# Replacing residues in a minibinder against THEP1

The target is the nucleoside-triphosphatase THEP1.

Target sequence: MKILITGRPGVGKTTLIKKLSRLLQNAGGFYTEEMREGEKRIGFKIITLDGEEGILARTDLPSPYRVGKYYVNLKDLEEIGVRSLERAFQEKDLIIVDEIGKMELLSRKFREVVEKIFDSEKDVIATIKKSSDPFVEKIKNRNDVVIFELNEKNRNSLLNEILSVLKFNRGEKQ

Starting binder sequence: STEREYRLILKEIKLNLERARNTKDKDYKKMYLQIAKIFLILADKRGFNTPEIKRLKKEYERLAQ

Folding the sequences together gives this model.
């Protein structure tokens, strides 16, 4: 089962993913969260479902890899984020990828592990932005991928529907 | 059992296609169609390729235009 979740920034995609991963059990991978100084967003961190943390990007990180005003920490992305996906592929029933985005796609290792995961029989929940990236479009156009747009109107109903479908597919009682 | 699973998958496809057909909300229509697609994918993975599944797949394609 391959589920992609889209929506506007700040609509609650990460919150939805965290709720699903807790309610479904036996999940692995990572999600991302904003880093702030007061009201100012200064970067993003990587948080794995087994409790590891790293830095995805910051405004004040001297790195050759840049997306907008943020400098990307490929080392943490690969050694924490990608490794968590590899572990989940070996050990878990459900793989969380938050997010398949411009920063993450700078990593060849990230692209390779995501392709392997989508080519497998594993259940996957991933977030995406509206993007023209050829990699993202290939995933969106797979025959086995479904895409939900999260918004304020459907936030609760979408959670319940995805949960129900994944519990059915995994043989779990609702 | 395989028969019970087939009937549950079939029921979910029919229900969500009916919901998609009858809702006026574009966002909920898209959501119901994606849920129906999930169960069509599950039917394929389970090897359920009955005339009724084929008919429902065509109905899905018509509604998803």
């Amino acid at each position: 089962m391959k589920i992609l979740i889209t929506g506007r920034p700040g609509v609650g995609k990460t919150t939805l993913i965290k709720k699903l991963s807790r309610l479904l059990q036996n999940a692995g991978g990572f999600y991302t969260e904003e880093m702030r100084e007061g009201e100012k967003r200064i970067g993003f961190k990587i948080i794995t479902l087994d409790g590891e943390e790293g830095i995805l990007a910051r405004t004040d990180l001297p790195s050759p890899y840049r997306v907008g005003k943020y400098y990307v920490n490929l080392k943490d992305l690969e050694e924490i984020g990608v490794r968590s996906l590899e572990r989940a592929f070996q050990e878990k029933d459900l793989i969380i990828v938050d997010e398949i985005g411009k920063m993450e796609l700078l990593s060849r290792k990230f692209r390779e592990v995501v392709e392997k995961i989508f080519d497998s029989e594993k259940d996957v929940i991933a977030t995406i932005k509206k993007s023209s990236d050829p990699f993202v479009e290939k995933i969106k156009n797979r025959n086995d991928v479904v895409i939900f747009e999260l918004n304020e109107k459907n936030r609760n109903s979408l959670l319940n529907e995805i949960l129900s479908v994944l519990k059915f597919n995994r043989g779990e009682k609702q | 059992s395989t028969e019970r699973e087939y009937r549950l998958i079939l029921k979910e496809i029919k229900l969500n296609l009916e919901r998609a057909r009858n809702t006026k909300d574009k966002d909920y229509k898209k959501m119901y169609l994606q849920i129906a697609k999930i169960f069509l994918i599950l039917a394929d993975k389970r090897g359920f390729n009955t005339p009724e599944i084929k008919r429902l797949k065509k109905e899905y394609e018509r509604l998803a235009q």

All structures and binding changes here are computed predictions, not measurements.

## Design 1: K37L

K37, in the binder's second helix, lies against the target's V146 and hydrogen-bonds to the backbone of V145. Once K37L is introduced, the predicted interaction strengthens, and this design becomes the current lead.

Leucine gives up the hydrogen bond but stays against V146, while the binder's M31 gains contact with the target's S157 and E161. A nonpolar surface facing the valine may be enough to compensate for the lost bond.

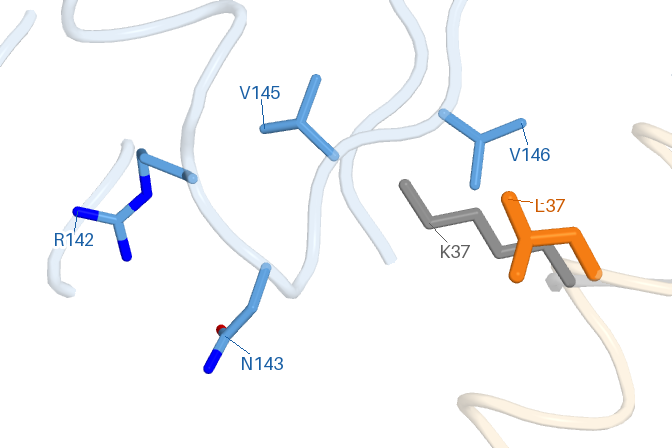
K37L near the target's V145 and V146, with the old side chain gray, the new one orange and target residues blue. Here and below, any dashes link polar atoms that lie close in one sampled model; the text counts only contacts that most of the models share.

## Design 2: M31R, L37K and K45E

In the second helix, M31 touches the target's F148, S157, L158 and E161, L37 meets V146, and K45 only grazes M1, E121 and D144. The model says these replacements greatly weaken the interface, so design 1 remains the current lead.

No reliable bound arrangement emerges. Arginine may be awkward beside the greasy F148 and L158, and glutamate may be repelled by the acidic E121 and D144, but the effects cannot be separated.

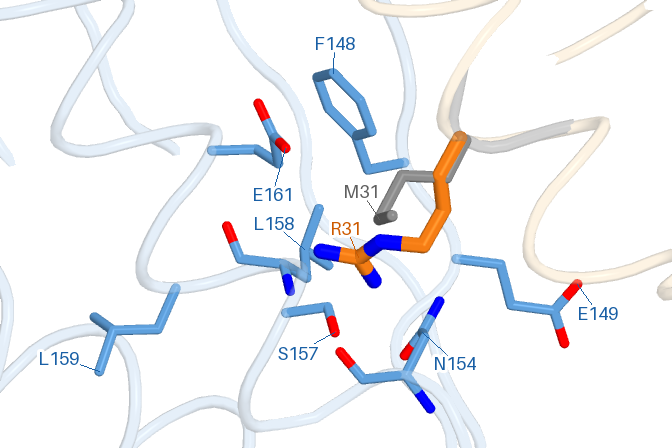
M31R overlaid on the earlier design's pose, near the target's F148, S157, L158 and E161.

## Design 3: I35L and I38A

These isoleucines sit a turn apart in the second helix. I35 touches the target's F148 and E161, and I38 reaches M1, I3, V146, F148 and V165. With I35L and I38A, the binder likely ranks above the current lead, and both replacements carry forward.

L35 keeps the same partners, while A38 retains M1, V146 and V165. Farther along, the binder's L42 meets the target's N169, and R46 hydrogen-bonds to that residue's backbone. Less bulk may let the helix settle more comfortably, although neither replacement can be credited alone.

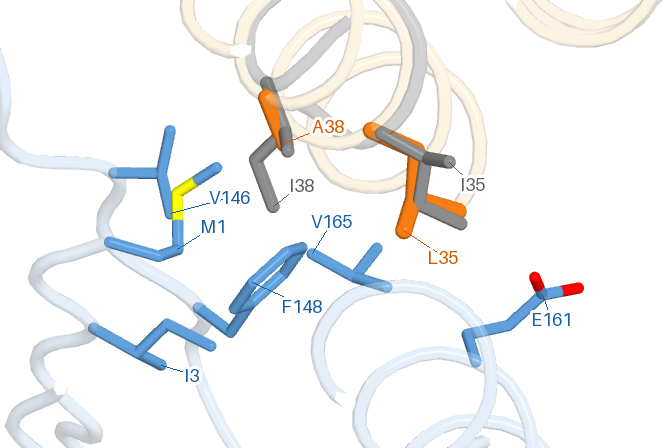
I35L and I38A among the target's M1, I3, V146, F148, E161 and V165.

## Design 4: L37Q

The binder's L37 rests against the target's V146. L37Q is classed as strongly reducing predicted affinity and is dropped.

Glutamine still touches V146, and the binder's K30 gains a salt bridge to the target's E149. However, the binder's Y28, M31 and A38 lose contact with N154, F148 and M1, respectively. A polar amide may suit the valine less well than leucine or lysine's long hydrocarbon stem does.

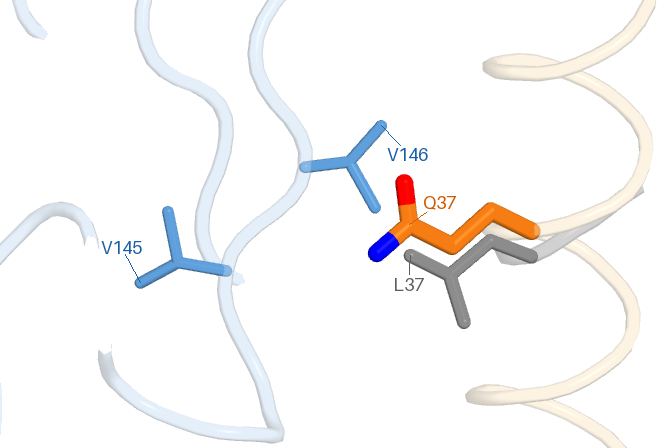
L37Q beside the target's V145 and V146.

## Design 5: E5D, L35Y and L37F

E5, in the binder's first helix, just brushes the target's F168. L35 contacts F148 and E161, and L37 contacts V146. Once E5D, L35Y and L37F are introduced, the modelled interaction weakens sharply, leaving design 3 as the current lead.

The new residues keep those partners, and Y35 adds a hydrogen bond to the target's S157. But the binder shifts: its R19 loses a salt bridge to E161, and its Y28 lets go of N154 and the K153 backbone. The added rings may be too bulky for the original fit.

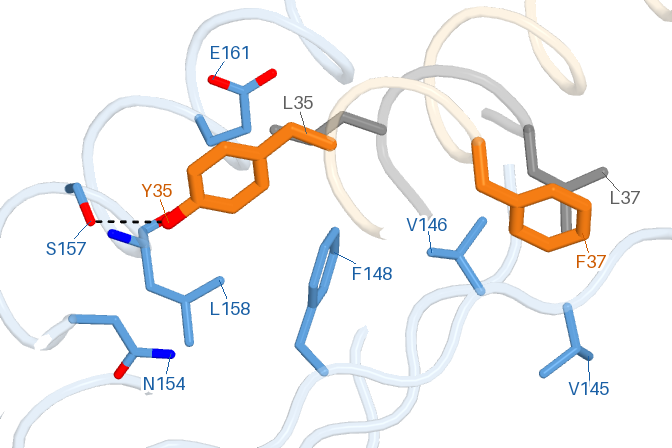
L35Y and L37F near the target's V146, F148, S157 and E161.

## Design 6: A38Y and R46E

The binder's A38 nestles among the target's M1, V146 and V165, while R46 hydrogen-bonds to the backbone of N169. The model predicts a much weaker interface with this pair, and neither is kept.

The binder cannot be placed with confidence. Tyrosine probably needs more room than the site offers, and glutamate cannot donate a hydrogen bond as arginine does. Either could contribute.

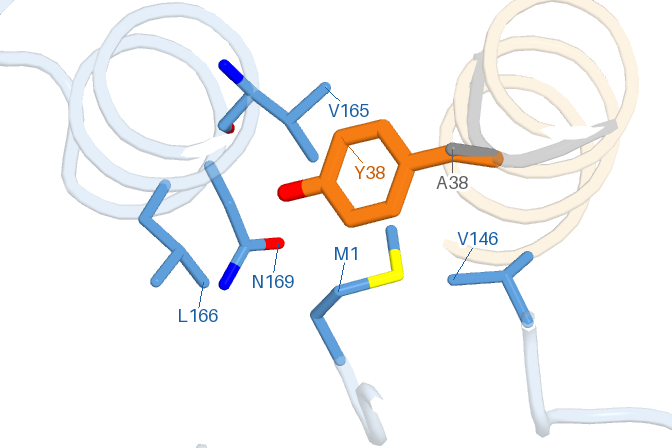
A38Y overlaid on the earlier design's pose, near the target's M1, V146 and V165.

## Design 7: I9L and R19I

In the binder's first helix, I9 touches the target's F168 and R19 forms a salt bridge with E161. With I9L and R19I, the binder is expected to rank alongside the current lead, which stays in place.

L9 preserves the F168 contact, whereas I19 has no lasting partner. The salt bridge seems dispensable here, perhaps because water competes for both charges, though I9L could be masking a cost.

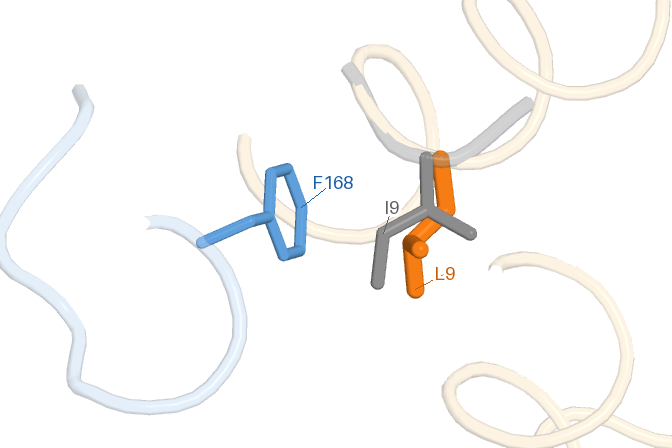
I9L beside the target's F168.

## Design 8: L35F

The binder's L35 lies against the target's F148 and E161. L35F counts as a large loss of predicted affinity and is set aside.

Phenylalanine keeps both partners and also reaches L158, I162 and V165, while the binder's E12 ends up near the target's like-charged E161. More contact need not mean a better fit: the rigid ring may crowd this site, as the tyrosine in design 5 may have done.

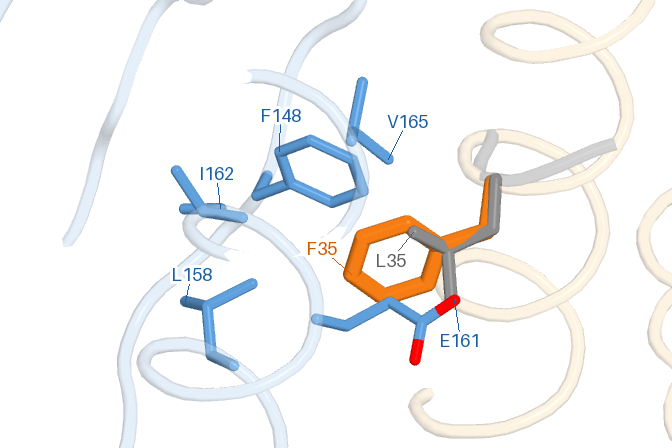
L35F among the target's F148, L158, E161, I162 and V165.

## Design 9: Y28F, L35G and I41L

Along the second helix, Y28 touches the target's K153 and N154 and hydrogen-bonds to the K153 backbone. L35 meets F148 and E161, and I41 meets M1 and D144. Once these replacements are introduced, the computed interaction becomes far weaker, and the current lead stands.

The model finds no trustworthy placement. Y28F removes a hydrogen-bonding hydroxyl, while L35G removes a side chain and tends to destabilize a helix. Both are plausible causes, and the milder I41L cannot be judged separately.

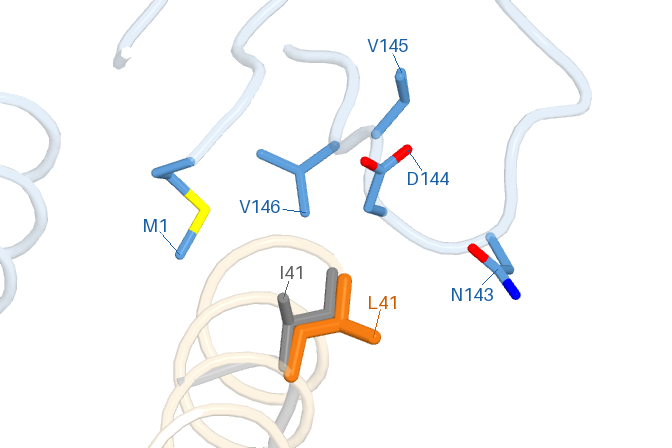
I41L overlaid on the earlier design's pose, near the target's M1 and D144.

## Design 10: L35A and A38I

The binder's L35 contacts the target's F148 and E161, and A38 contacts M1, V146 and V165. According to the model, this pair severely weakens the interface, so it is discarded.

Again the binder's position is uncertain. The starting design accommodates I38, which casts suspicion on L35A or on the combination. Bulk at position 38 apparently cannot stand in for bulk at 35.

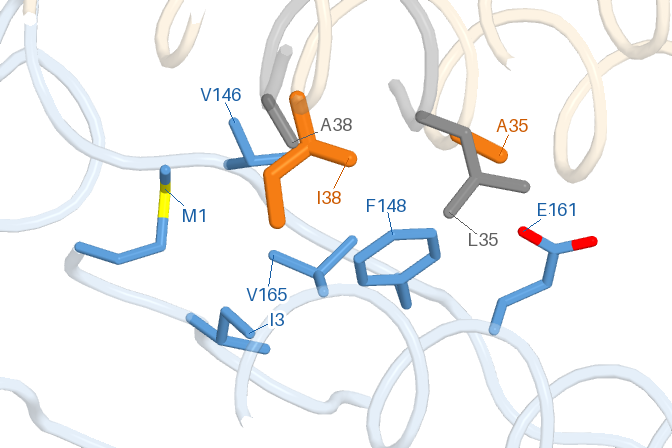
L35A and A38I near the target's M1, V146, F148, E161 and V165.

## Design 11: M31R

The binder's M31 lies against the target's F148 and L158. With M31R alone, the binder likely ranks far below the current lead, which remains design 3.

Arginine keeps F148 but loses L158, instead hydrogen-bonding to S157 and forming a salt bridge with E161. Meanwhile, the binder's R19 loses E161, and Y28 loses N154 and its bond to the K153 backbone. The new polar links seem a poor trade for methionine's nonpolar fit and the neighboring contacts.

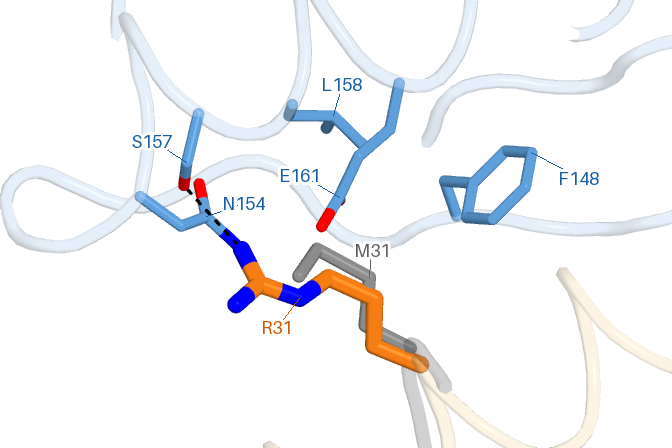
M31R near the target's F148, N154, S157, L158 and E161.

## Design 12: I41L, L42Q and R46Q

Toward the end of the second helix, I41 touches the target's M1 and D144, L42 touches F168 and N169, and R46 bonds to the N169 backbone. The model classes this set as affinity-reducing, and it is not kept.

L41 retains only D144. Q42 keeps leucine's partners, adds M1 and hydrogen-bonds to the V165 backbone, while Q46 merely skims F168. Losing arginine's bond or putting an amide beside an aromatic ring could each contribute.

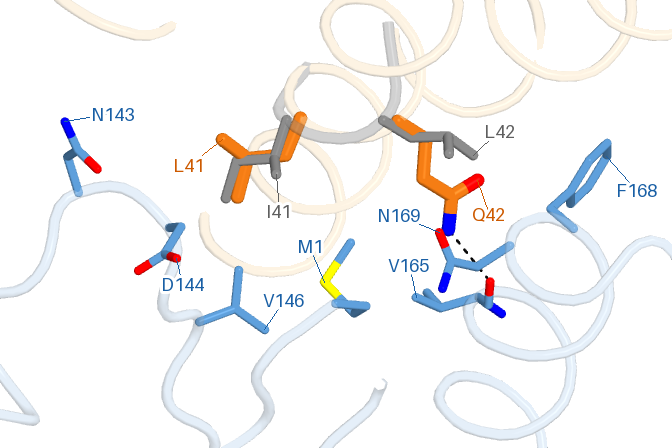
I41L and L42Q near the target's M1, D144, V165, F168 and N169.

## Design 13: L8D, E18K and L37K

In the binder's first helix, L8 touches the target's F168 and E18 has no stable partner. In the second, L37 meets V146. Once L8D, E18K and L37K are introduced, the predicted interaction strengthens, and all three carry forward in the current lead.

K37 restores the hydrogen bond to the V145 backbone while still touching V146. D8 stays against F168, the binder's E12 takes over I9's contact with that ring, and K18 remains unengaged. The contacts do not clearly explain the gain. Since design 1 benefits from the reverse replacement at 37, lysine's value may depend on its surroundings, or the other replacements may be responsible.

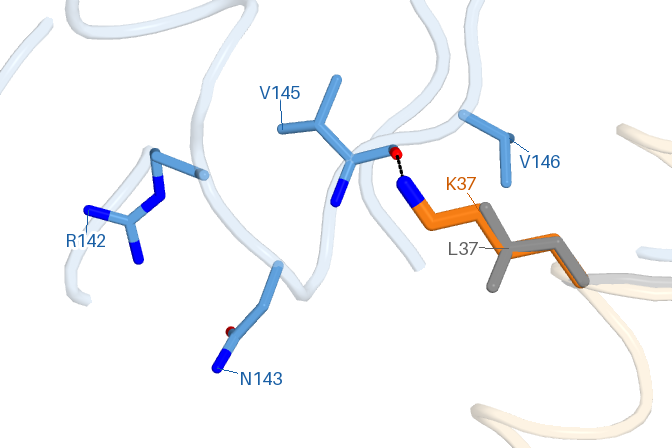
L37K beside the target's V145 and V146.

## Design 14: D27K

D27, early in the binder's second helix, hydrogen-bonds to the target's N151 but sits near the like-charged E149. The model says D27K leaves interface strength about the same, so design 13 remains the current lead.

Lysine exchanges the hydrogen bond for a salt bridge with E149, and the binder's R4 comes near the target's similarly positive K173. These gains and losses may roughly cancel.

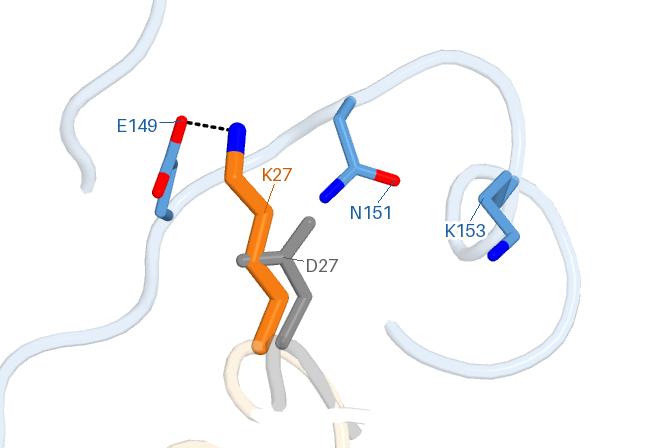
D27K near the target's E149, N151 and K153.

## Design 15: M31R

In the current lead, M31 still rests against the target's F148 and L158. With M31R in this background, the binder is predicted to rank lower, and methionine stays.

As in design 11, arginine engages the target's S157 and E161 and leaves L158, while the binder's R19 and Y28 lose the same contacts. The penalty is smaller, but its recurrence suggests that this position prefers a nonpolar side chain.

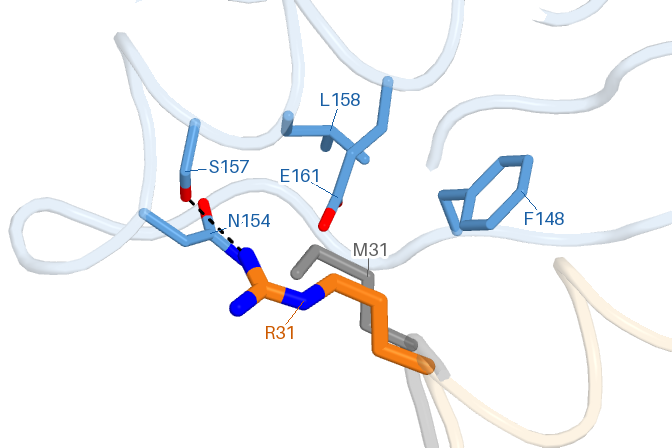
M31R beside the target's F148, S157, L158 and E161.

## Design 16: Q34F and R46L

The binder's Q34 touches the target's I147 and F148 and hydrogen-bonds to the I147 backbone. R46 bonds to the backbone of N169. This pair falls in the strongly affinity-reducing class by prediction and is dropped.

No dependable complex emerges. Neither new side chain can form those hydrogen bonds, and phenylalanine may also crowd the target's strand. Their separate contributions are unknown.

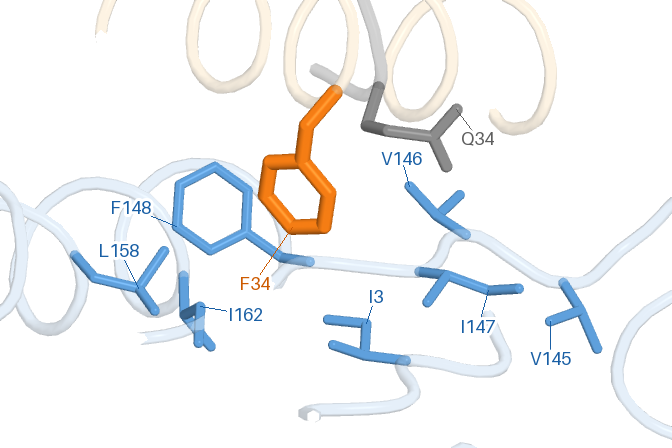
Q34F near the target's V146, I147 and F148.

## What this target wants from a binder

Design 13 is the overall best, with a confidently modelled interface and far better predicted binding than the start. It carries L8D, E18K, I35L and I38A, with position 37 back at lysine.

Final binder sequence: STEREYRDILKEIKLNLKRARNTKDKDYKKMYLQLAKAFLILADKRGFNTPEIKRLKKEYERLAQ

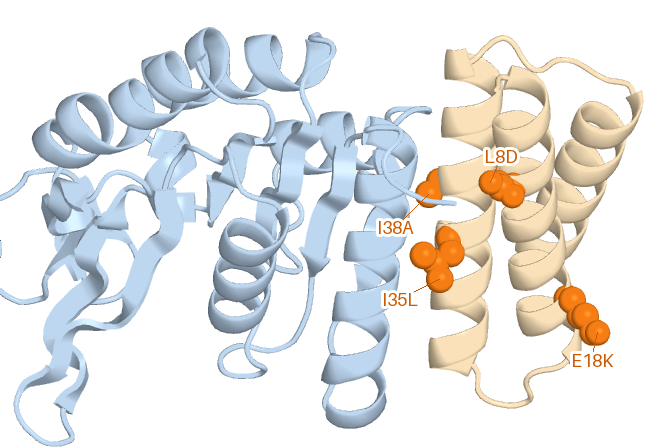
The whole final complex, with the target pale blue, the binder pale orange and side chains that differ from the start as orange spheres.

The binder's second helix carries most of the interface. The predictions favor nonpolar side chains of the right size: methionine at 31 against the target's F148 and L158, leucine at 35 against F148 and E161, and, paired with that leucine, alanine at 38 against M1, V146 and V165. The binder's F39 and L42 cover the region around the target's F168, and I41 meets D144. At 37, either leucine or lysine can serve against V146.

The best design also keeps side chains that hydrogen-bond to the target's backbone: Y28 to K153, Q34 to I147 and R46 to N169. Designs replacing them fare worse in the predictions, though always with other replacements present. The charges at binder positions 19 and 27 appear more flexible.

The predictions argue most directly against arginine at 31, phenylalanine at 35 and glutamine at 37. Combined replacements also suggest avoiding glycine, alanine or tyrosine at 35 and tyrosine at 38. Overall, they favor a snug nonpolar center with its backbone hydrogen bonds intact over added bulk or new salt bridges.